Helical minibinder designs against a Sphingomonadaceae glyoxalase family protein

A phenylalanine on one of the target's strands lay within reach of both binder helices, beside a loop and a cluster of lysines and glutamates. The target was a glyoxalase/bleomycin resistance protein/dioxygenase from Sphingomonadaceae, and the binder had 66 residues. All structures and outcomes here reflect a computational prediction of the interface, and none was measured at the bench.

Target sequence: MTRPKLAAVKLQTSDLAACERFFGDVFGFEVTHRYGGAVGDAFAETVMALPGEDGLLLKFLQPSEGSANAMGATIQIRLDDVDKALKAGVAAGASVLMQPTSFLEAGVRMAVIRTGQDLEIELVQAV

Starting binder sequence: PTLEERLKVQVARLKKDKAEKLAMIKAMGPVQTPEKEKLQDDVEHLNGAMADLNLEIVRVEQRDAQ

Folding the sequences together gives this model.
């Protein structure tokens, strides 16, 4: 099994296109994938990365309704044992926002914690 | 439709997209090519998008349940 990896930083935004332009123009991020945005969809998501295939993704999620402001970043960490990592996080003072849950159609098991410093972390295990 | 229902419809569409790409990968056989690698990358990213939306579904369900 492998060491944990910082897989993505996720941000919600009220203006997805503006985020794409800013990060593209200022920092040279490139869009790798876009999802959603059709009539009736709940969210649109743009995935960006810097050229060079570092593996770290920047994800922007825009709700289809309302002008939600970005409330903060969520960090996705990919690792080999979400249940173990959750227990360690709780022992270190984190609270649990979502217990380990398998989404087999997406090939993952996930949990969500909030640290004592109010950082939200998504723990992701490939299954 | 509710937010949860809309999210589930969106997940189902991504699942359909994933199935189509997996079928294309299967039809290409075992030899690795740049085209096959792109499809495999697309499947990995579809998994990620489905995971992101499933997380939103759980958050909605927890909010509705209190």
């Amino acid at each position: 099994m492998t060491r944990p990896k910082l897989a993505a930083v996720k941000l919600q935004t009220s203006d997805l296109a503006a985020c794409e332009r800013f990060f593209g123009d200022v920092f040279g991020f490139e869009v790798t994938h876009r999802y959603g945005g059709a009539v009736g969809d709940a969210f649109a998501e743009t995935v960006m990365a810097l050229p060079g295939e570092d593996g770290l993704l920047l994800k922007f999620l825009q709700p289809s309704e309302g002008s939600a402001n970005a409330m903060g970043a969520t960090i996705q960490i990919r690792l080999d044992d979400v249940d173990k990592a959750l227990k360690a996080g709780v022992a270190a003072g984190a609270s649990v926002l979502m217990q380990p849950t398998s989404f087999l159609e997406a090939g993952v098991r996930m949990a969500v914690i909030r640290t004592g410093q109010d950082l939200e972390i998504e723990l992701v295990q490939a299954v | 439709p509710t937010l949860e229902e809309r999210l589930k419809v969106q997940v189902a569409r991504l699942k359909k997209d994933k199935a189509e790409k997996l079928a294309m990968i299967k039809a290409m056989g075992p030899v690795q090519t740049p085209e096959k690698e792109k499809l495999q990358d697309d499947v990995e990213h579809l998994n990620g998008a489905m995971a992101d939306l499933n997380l939103e579904i759980v958050r909605v369900e927890q909010r509705d349940a209190q």

The binder's first helix ran past target Asp41, Ala42 and Phe43, while its second crossed the strands carrying target Tyr35, Lys10 and Phe103. Each design was made from, and compared with, the best one so far, called the baseline.

The first design put methionine in place of Arg13 and lysine in place of Met50, and predicted affinity decreased. On the first helix, Met13 lost the salt bridge to target Asp41. On the second, Lys50 gained one to target Glu105, but binder Lys15 lost its own, so the new pairing probably just displaced an old one.

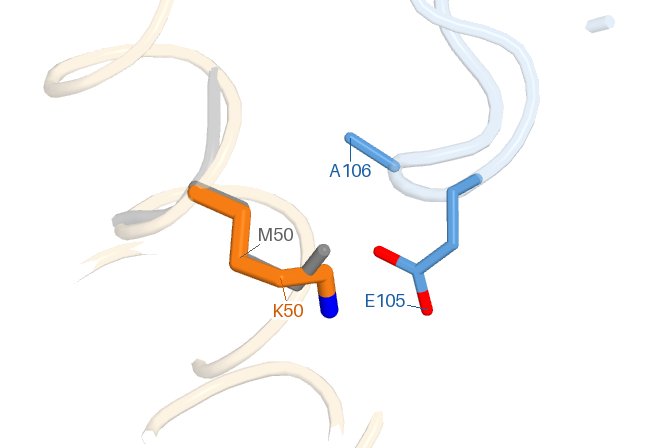
Lysine in place of Met50 near target Glu105 and Ala106, with the old side chain gray, the new one orange and target residues blue. Here and below, any dashes link polar atoms that lie close in one sampled model; the discussion ignores those that don't recur across predictions.

With phenylalanine in place of Asn54 and arginine in place of Glu61, predicted affinity increased. Asn54 had rested against target Phe103 alone, whereas the larger ring also covered Glu105 and Ala106. Position 61 had no lasting contact either way, making the ring the likelier contributor. Both second-helix replacements entered the baseline.

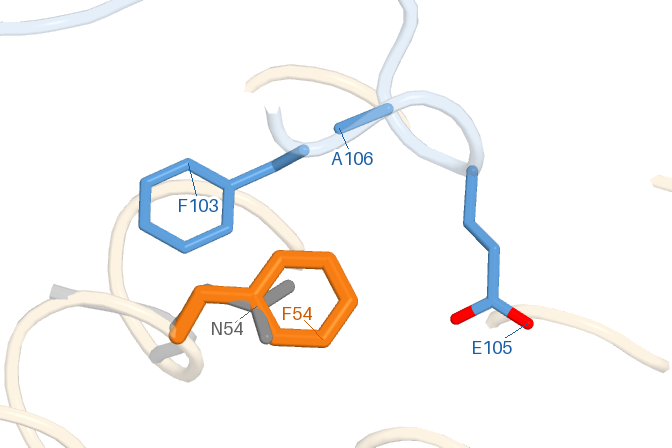
Phenylalanine in place of Asn54, beside target Phe103, Glu105 and Ala106.

Tyrosine in place of Gly48 and phenylalanine in place of Glu56 left predicted affinity about the same. Tyr48 reached target Arg78, Val108 and Val124, and Phe56 added target Pro63 to the existing Phe43 contact. Binder Phe54 lost touch with target Ala106, but the contacts did not clearly explain why the extra packing brought no gain.

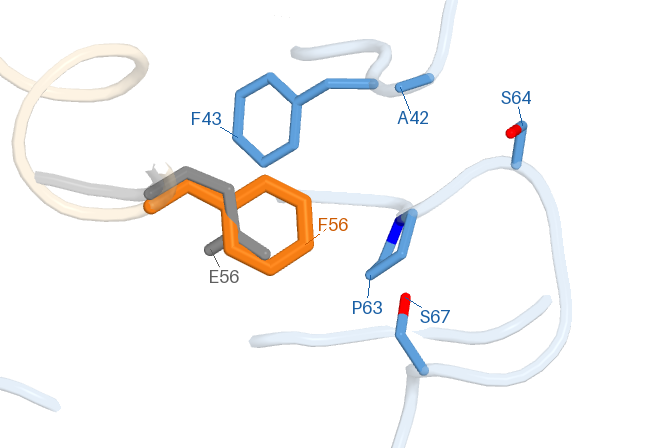
Phenylalanine in place of Glu56, near target Phe43 and Pro63.

Next came leucine in place of Lys18, asparagine in place of Ala49 and valine in place of Ala51, which decreased predicted affinity. Asn49 added a hydrogen bond to target Glu45, and Val51 met target Met110. Leucine, however, could not reproduce lysine's hydrogen bond to the backbone of target Glu105, and binder Asp42 lost its bond to target His33. Those losses may have outweighed the gains.

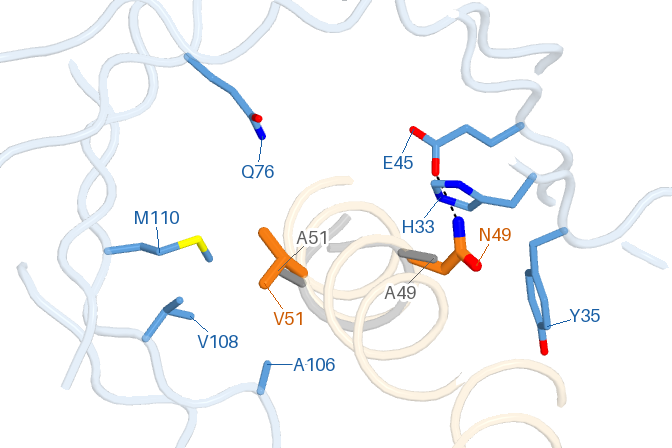
Asparagine in place of Ala49 and valine in place of Ala51, with target Tyr35, Glu45 and Met110.

Valine in place of Ala51, now paired with glycine in place of Arg59, also decreased predicted affinity. Valine settled against target Val108 and Met110, which alanine had only grazed, but binder Leu53, Phe54 and Val58 each lost a contact. Arg59 had made little contact in this baseline. Since glycine and valine both favor helices less than the residues they replaced, a disturbed second helix was a plausible cause.

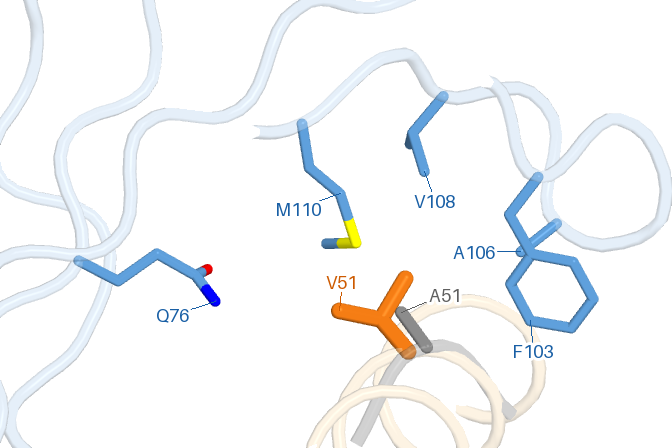
Valine in place of Ala51, facing target Val108 and Met110.

The sixth design carried glutamate in place of Leu3, lysine in place of Glu37 and tryptophan in place of Glu56, and predicted affinity increased. Where Glu56 had touched only target Phe43, tryptophan spanned Phe43, Pro63 and Met71, a nonpolar patch that probably suited its broad ring. The earlier phenylalanine had not reached that methionine. Lys37 made no steady contact, and position 3 traded packing on target Ser64 for a like charge near Glu65, so tryptophan was the likeliest contributor. All three replacements were carried forward.

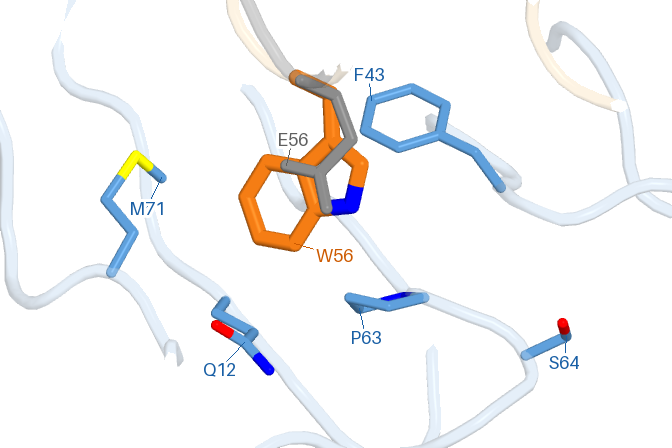
Tryptophan in place of Glu56, with target Phe43, Pro63 and Met71.

Tyrosine in place of Glu3, serine in place of Asp52 and histidine in place of Phe54 brought a large decrease in predicted affinity. Asp52, on the second helix, had formed salt bridges with target Lys10 and Lys59, whereas serine offered neutral hydrogen bonds to Lys10 and Glu45. His54 bonded to target Glu105 but left Ala106. Tyr3 added backbone hydrogen bonds at target Ala42, Ser64 and Glu65, apparently too little to compensate.

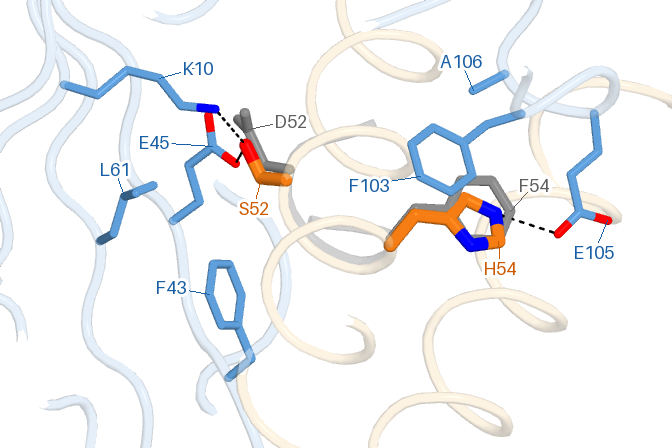
Serine in place of Asp52 and histidine in place of Phe54, near target Lys10, Glu45, Phe103 and Glu105.

With lysine in place of Leu46 and glutamate in place of Phe54, predicted affinity held roughly steady. Lys46 gave up the packing on target Tyr35, and Glu54 kept only target Phe103. New contacts between binder Gln10 and target Tyr35 may have compensated. In this combination, at least, position 54 did not need a ring.

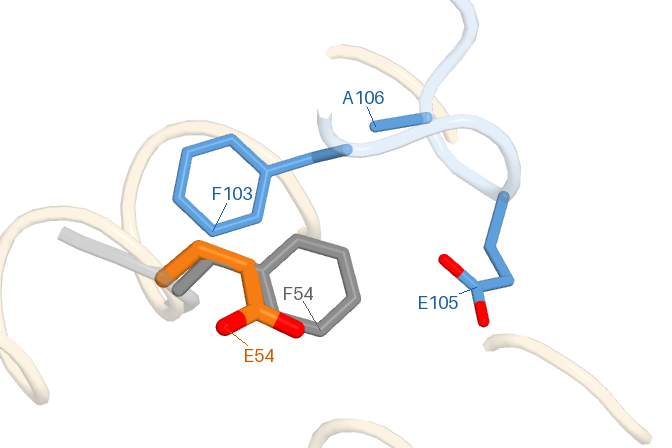
Glutamate in place of Phe54, beside target Phe103, Glu105 and Ala106.

Lysine in place of Arg6, glutamate in place of Lys15 and leucine in place of Glu44 made little difference to predicted affinity. Lys6 stayed on target Ala42 but lost the salt bridge to Glu65, Glu15 turned a bridge with target Glu105 into a like-charge pairing, and position 44 remained out of contact. Those two first-helix bridges seemed to contribute little, as is common where water screens the charges.

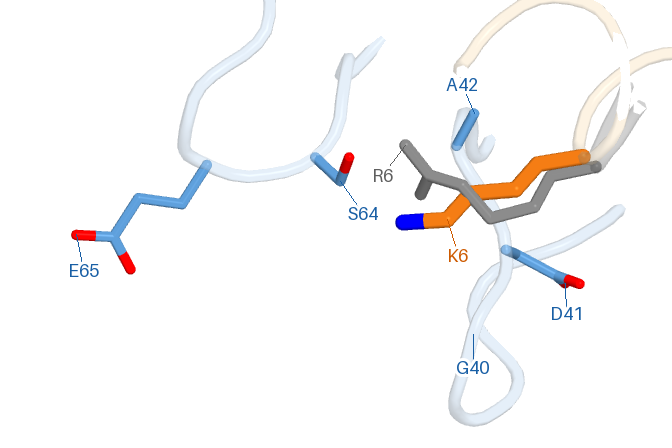
Lysine in place of Arg6, near target Ala42 and Glu65.

The tenth design had glutamate in place of Arg13, arginine in place of Lys18 and asparagine in place of Gln62, and its predicted affinity decreased. Arg18 and Asn62 preserved the backbone hydrogen bonds to target Glu105 and Leu97. Glu13 bonded to target Tyr35 but set a negative charge beside target Asp41, arginine's former partner. Both designs lacking Arg13 had now fallen behind, suggesting that this bridge mattered.

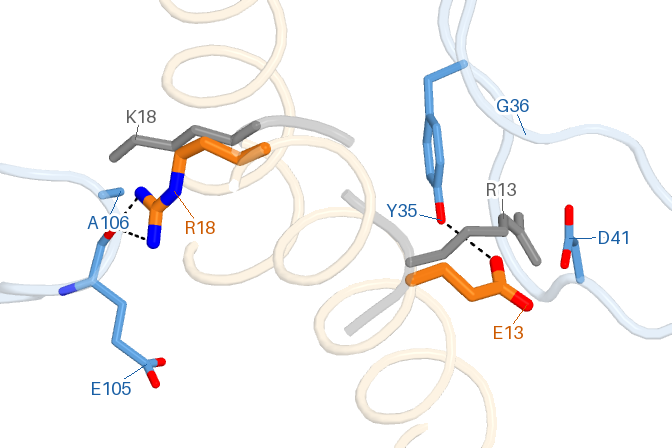
Glutamate in place of Arg13 and arginine in place of Lys18, with target Tyr35, Asp41 and Glu105.

Phenylalanine in place of Arg6, tyrosine in place of Phe54 and aspartate in place of Trp56 decreased predicted affinity sharply. The short, charged Asp56 hardly reached target Phe43 and abandoned Pro63 and Met71. Phe6 moved onto target Gly36, Asp41 and Phe43, and Tyr54 gained a hydrogen bond to target Glu105. The whole binder also shifted, so losing tryptophan was only one possible cause.

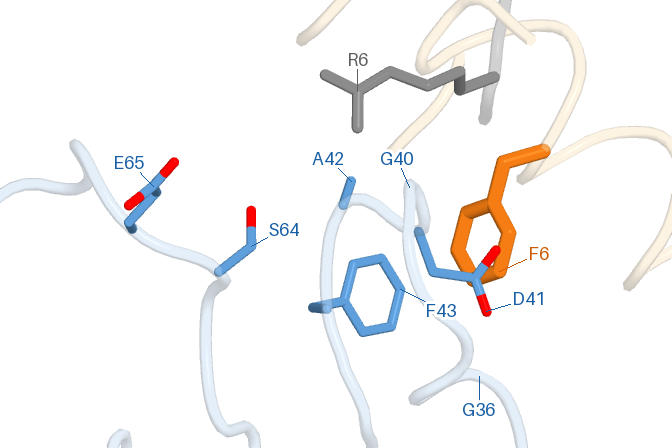
Phenylalanine in place of Arg6, near target Gly36, Asp41 and Phe43.

After isoleucine in place of Leu55 and lysine in place of Arg63, predicted affinity was essentially unchanged. Isoleucine kept leucine's contacts with target Met98, Met110 and Glu122, in keeping with its similar size and nonpolar character. Near the binder's end, Lys63 let go of target Asn69 at no evident cost.

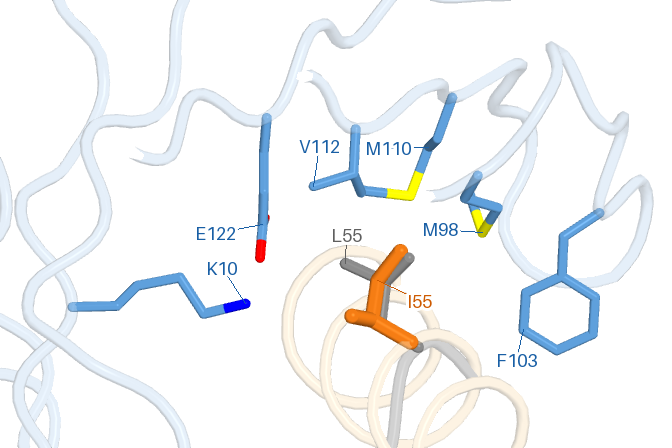
Isoleucine in place of Leu55, among target Met98, Met110 and Glu122.

Lysine in place of Arg6 with glutamine in place of Leu55 likewise left predicted affinity level. Lys6 again lacked the bridge to target Glu65. Gln55 exchanged leucine's packing for contact with target Val112 and hydrogen bonds to Lys10 and Glu122, perhaps an even trade where nonpolar and charged surfaces met.

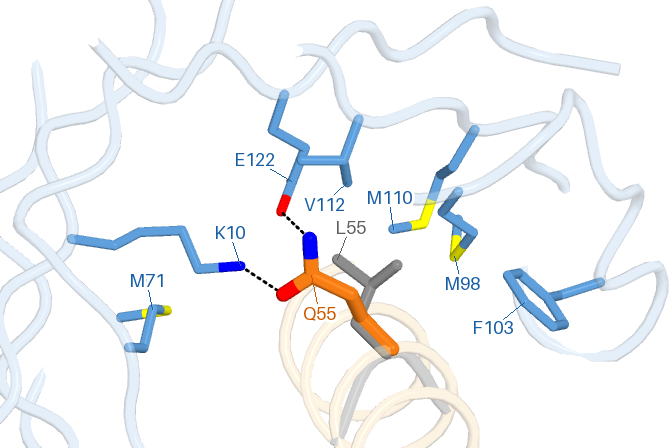
Glutamine in place of Leu55, with target Lys10, Val112 and Glu122.

When valine went in place of Arg6 and glutamine in place of Asp52, predicted affinity decreased. Val6 retained only target Ala42. Gln52 hydrogen-bonded to target Lys10 and lay against Phe43 and Leu61, but both of aspartate's salt bridges were gone. The two target lysines seemed to prefer a charged partner, despite the glutamates nearby.

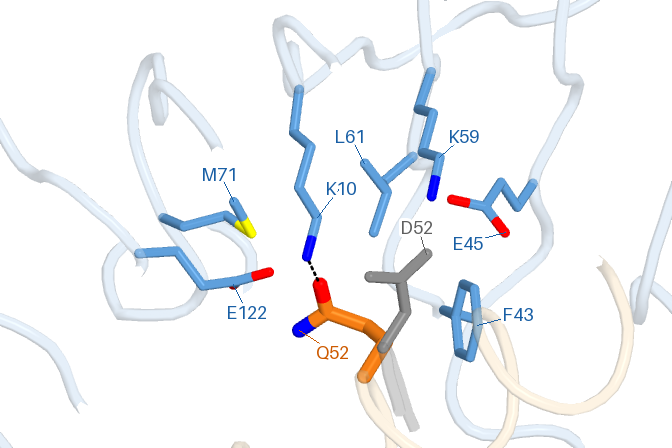
Glutamine in place of Asp52, near target Lys10, Phe43, Lys59 and Leu61.

Methionine in place of His45 and glutamate in place of Trp56 produced a decrease in predicted affinity. Met45 kept histidine's contact with target His33 and added Val47 and Leu57. Glu56, however, covered only target Phe43, and binder Arg59 lost its bridge to target Glu120. This fitted the idea that position 56 benefited from a large ring.

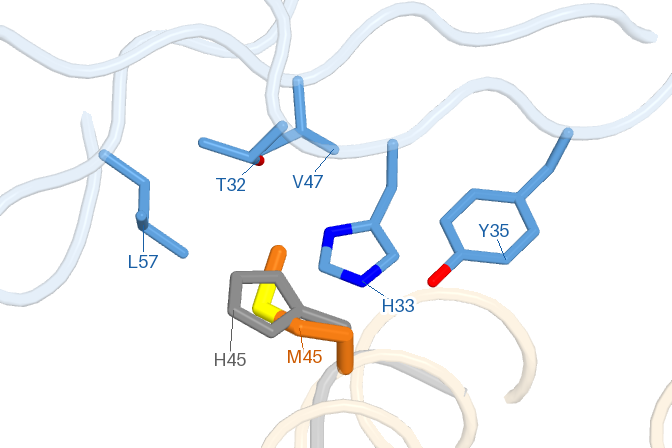
Methionine in place of His45, beside target His33, Val47 and Leu57.

With phenylalanine in place of Leu7 and asparagine in place of Asp52, predicted affinity decreased. Asparagine, nearly aspartate's shape without its charge, made hydrogen bonds to target Lys10 and Glu45 instead of the two salt bridges. Phe7 also lost leucine's packing on target Ala42 and Phe43, so charge could not take all the blame.

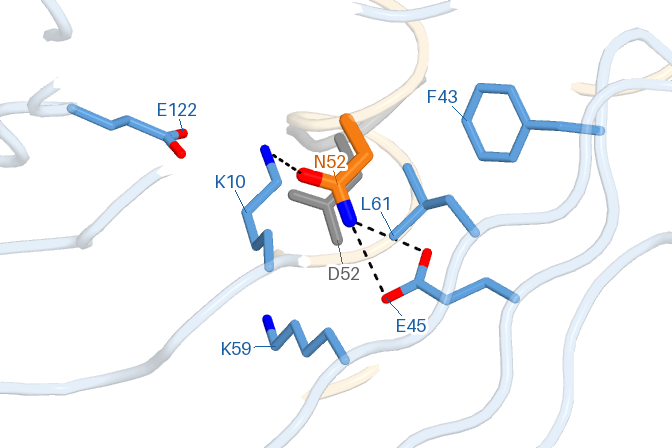
Asparagine in place of Asp52, with target Lys10, Glu45 and Lys59.

Threonine in place of Gln10, arginine in place of Val11 and leucine in place of the binder's Asp41 led to a large decrease in predicted affinity. Gln10 had hydrogen-bonded to the backbone of target Ala42 and Phe43, but the shorter threonine reached only the first. Arg11 and Leu41 merely brushed the target. The missing bond may have contributed, though the contacts did not explain the size of the drop.

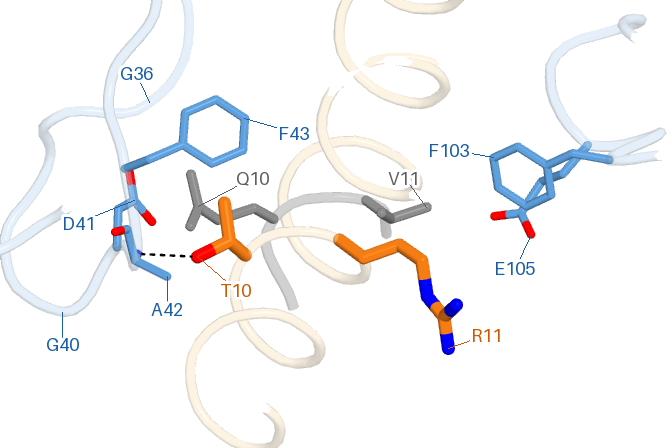
Threonine in place of Gln10 and arginine in place of Val11, near target Ala42, Phe43 and Phe103.

Glutamine in place of Glu3 and leucine in place of Gln10 decreased predicted affinity. Gln3 removed the like charge near target Glu65, which seemed unlikely to hurt. Leu10 lay against target Gly36 and Phe43, but its side chain could form neither backbone hydrogen bond, again pointing to the value of glutamine's amide.

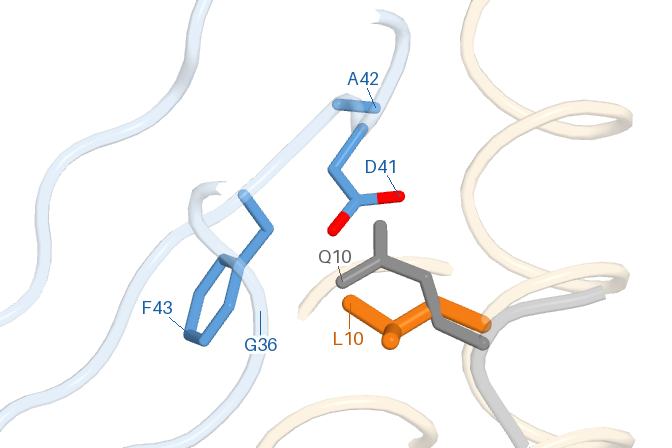
Leucine in place of Gln10, with target Gly36, Ala42 and Phe43.

The best design overall was the sixth, with predicted affinity far above that of the start. It carried Phe54 and Arg61 from the second design, together with its own Glu3, Lys37 and Trp56.

Final binder sequence: PTEEERLKVQVARLKKDKAEKLAMIKAMGPVQTPEKKKLQDDVEHLNGAMADLFLWIVRVRQRDAQ

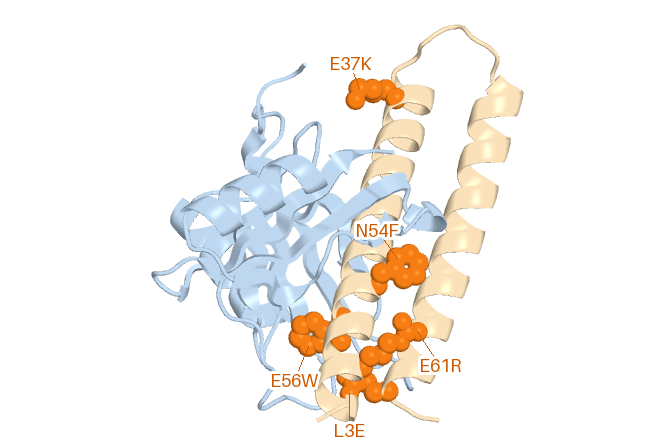
The final complex, with the target pale blue, the binder pale orange and side chains that differ from the start as orange spheres.

Because every design combined replacements, the preferences of single positions remained inferences. On the binder's second helix, the predictions favored a broad aromatic side chain at 56, covering target Phe43, Pro63 and Met71, and a negative charge at 52, paired with target Lys10 and Lys59. Phenylalanine at 54 suited the surface around target Phe103, although glutamate was tolerated in one combination, and position 55 accepted either nonpolar packing or hydrogen bonding. On the first helix, they favored glutamine at 10, long and polar enough to reach the backbone of target Ala42 and Phe43, and arginine at 13, opposite target Asp41.

The predictions argued against neutralizing binder Asp52, putting an acid at 56, shortening Gln10 or making it nonpolar, removing the positive charge at 13, and possibly placing valine at 51. Extra contacts elsewhere did not make up for those changes.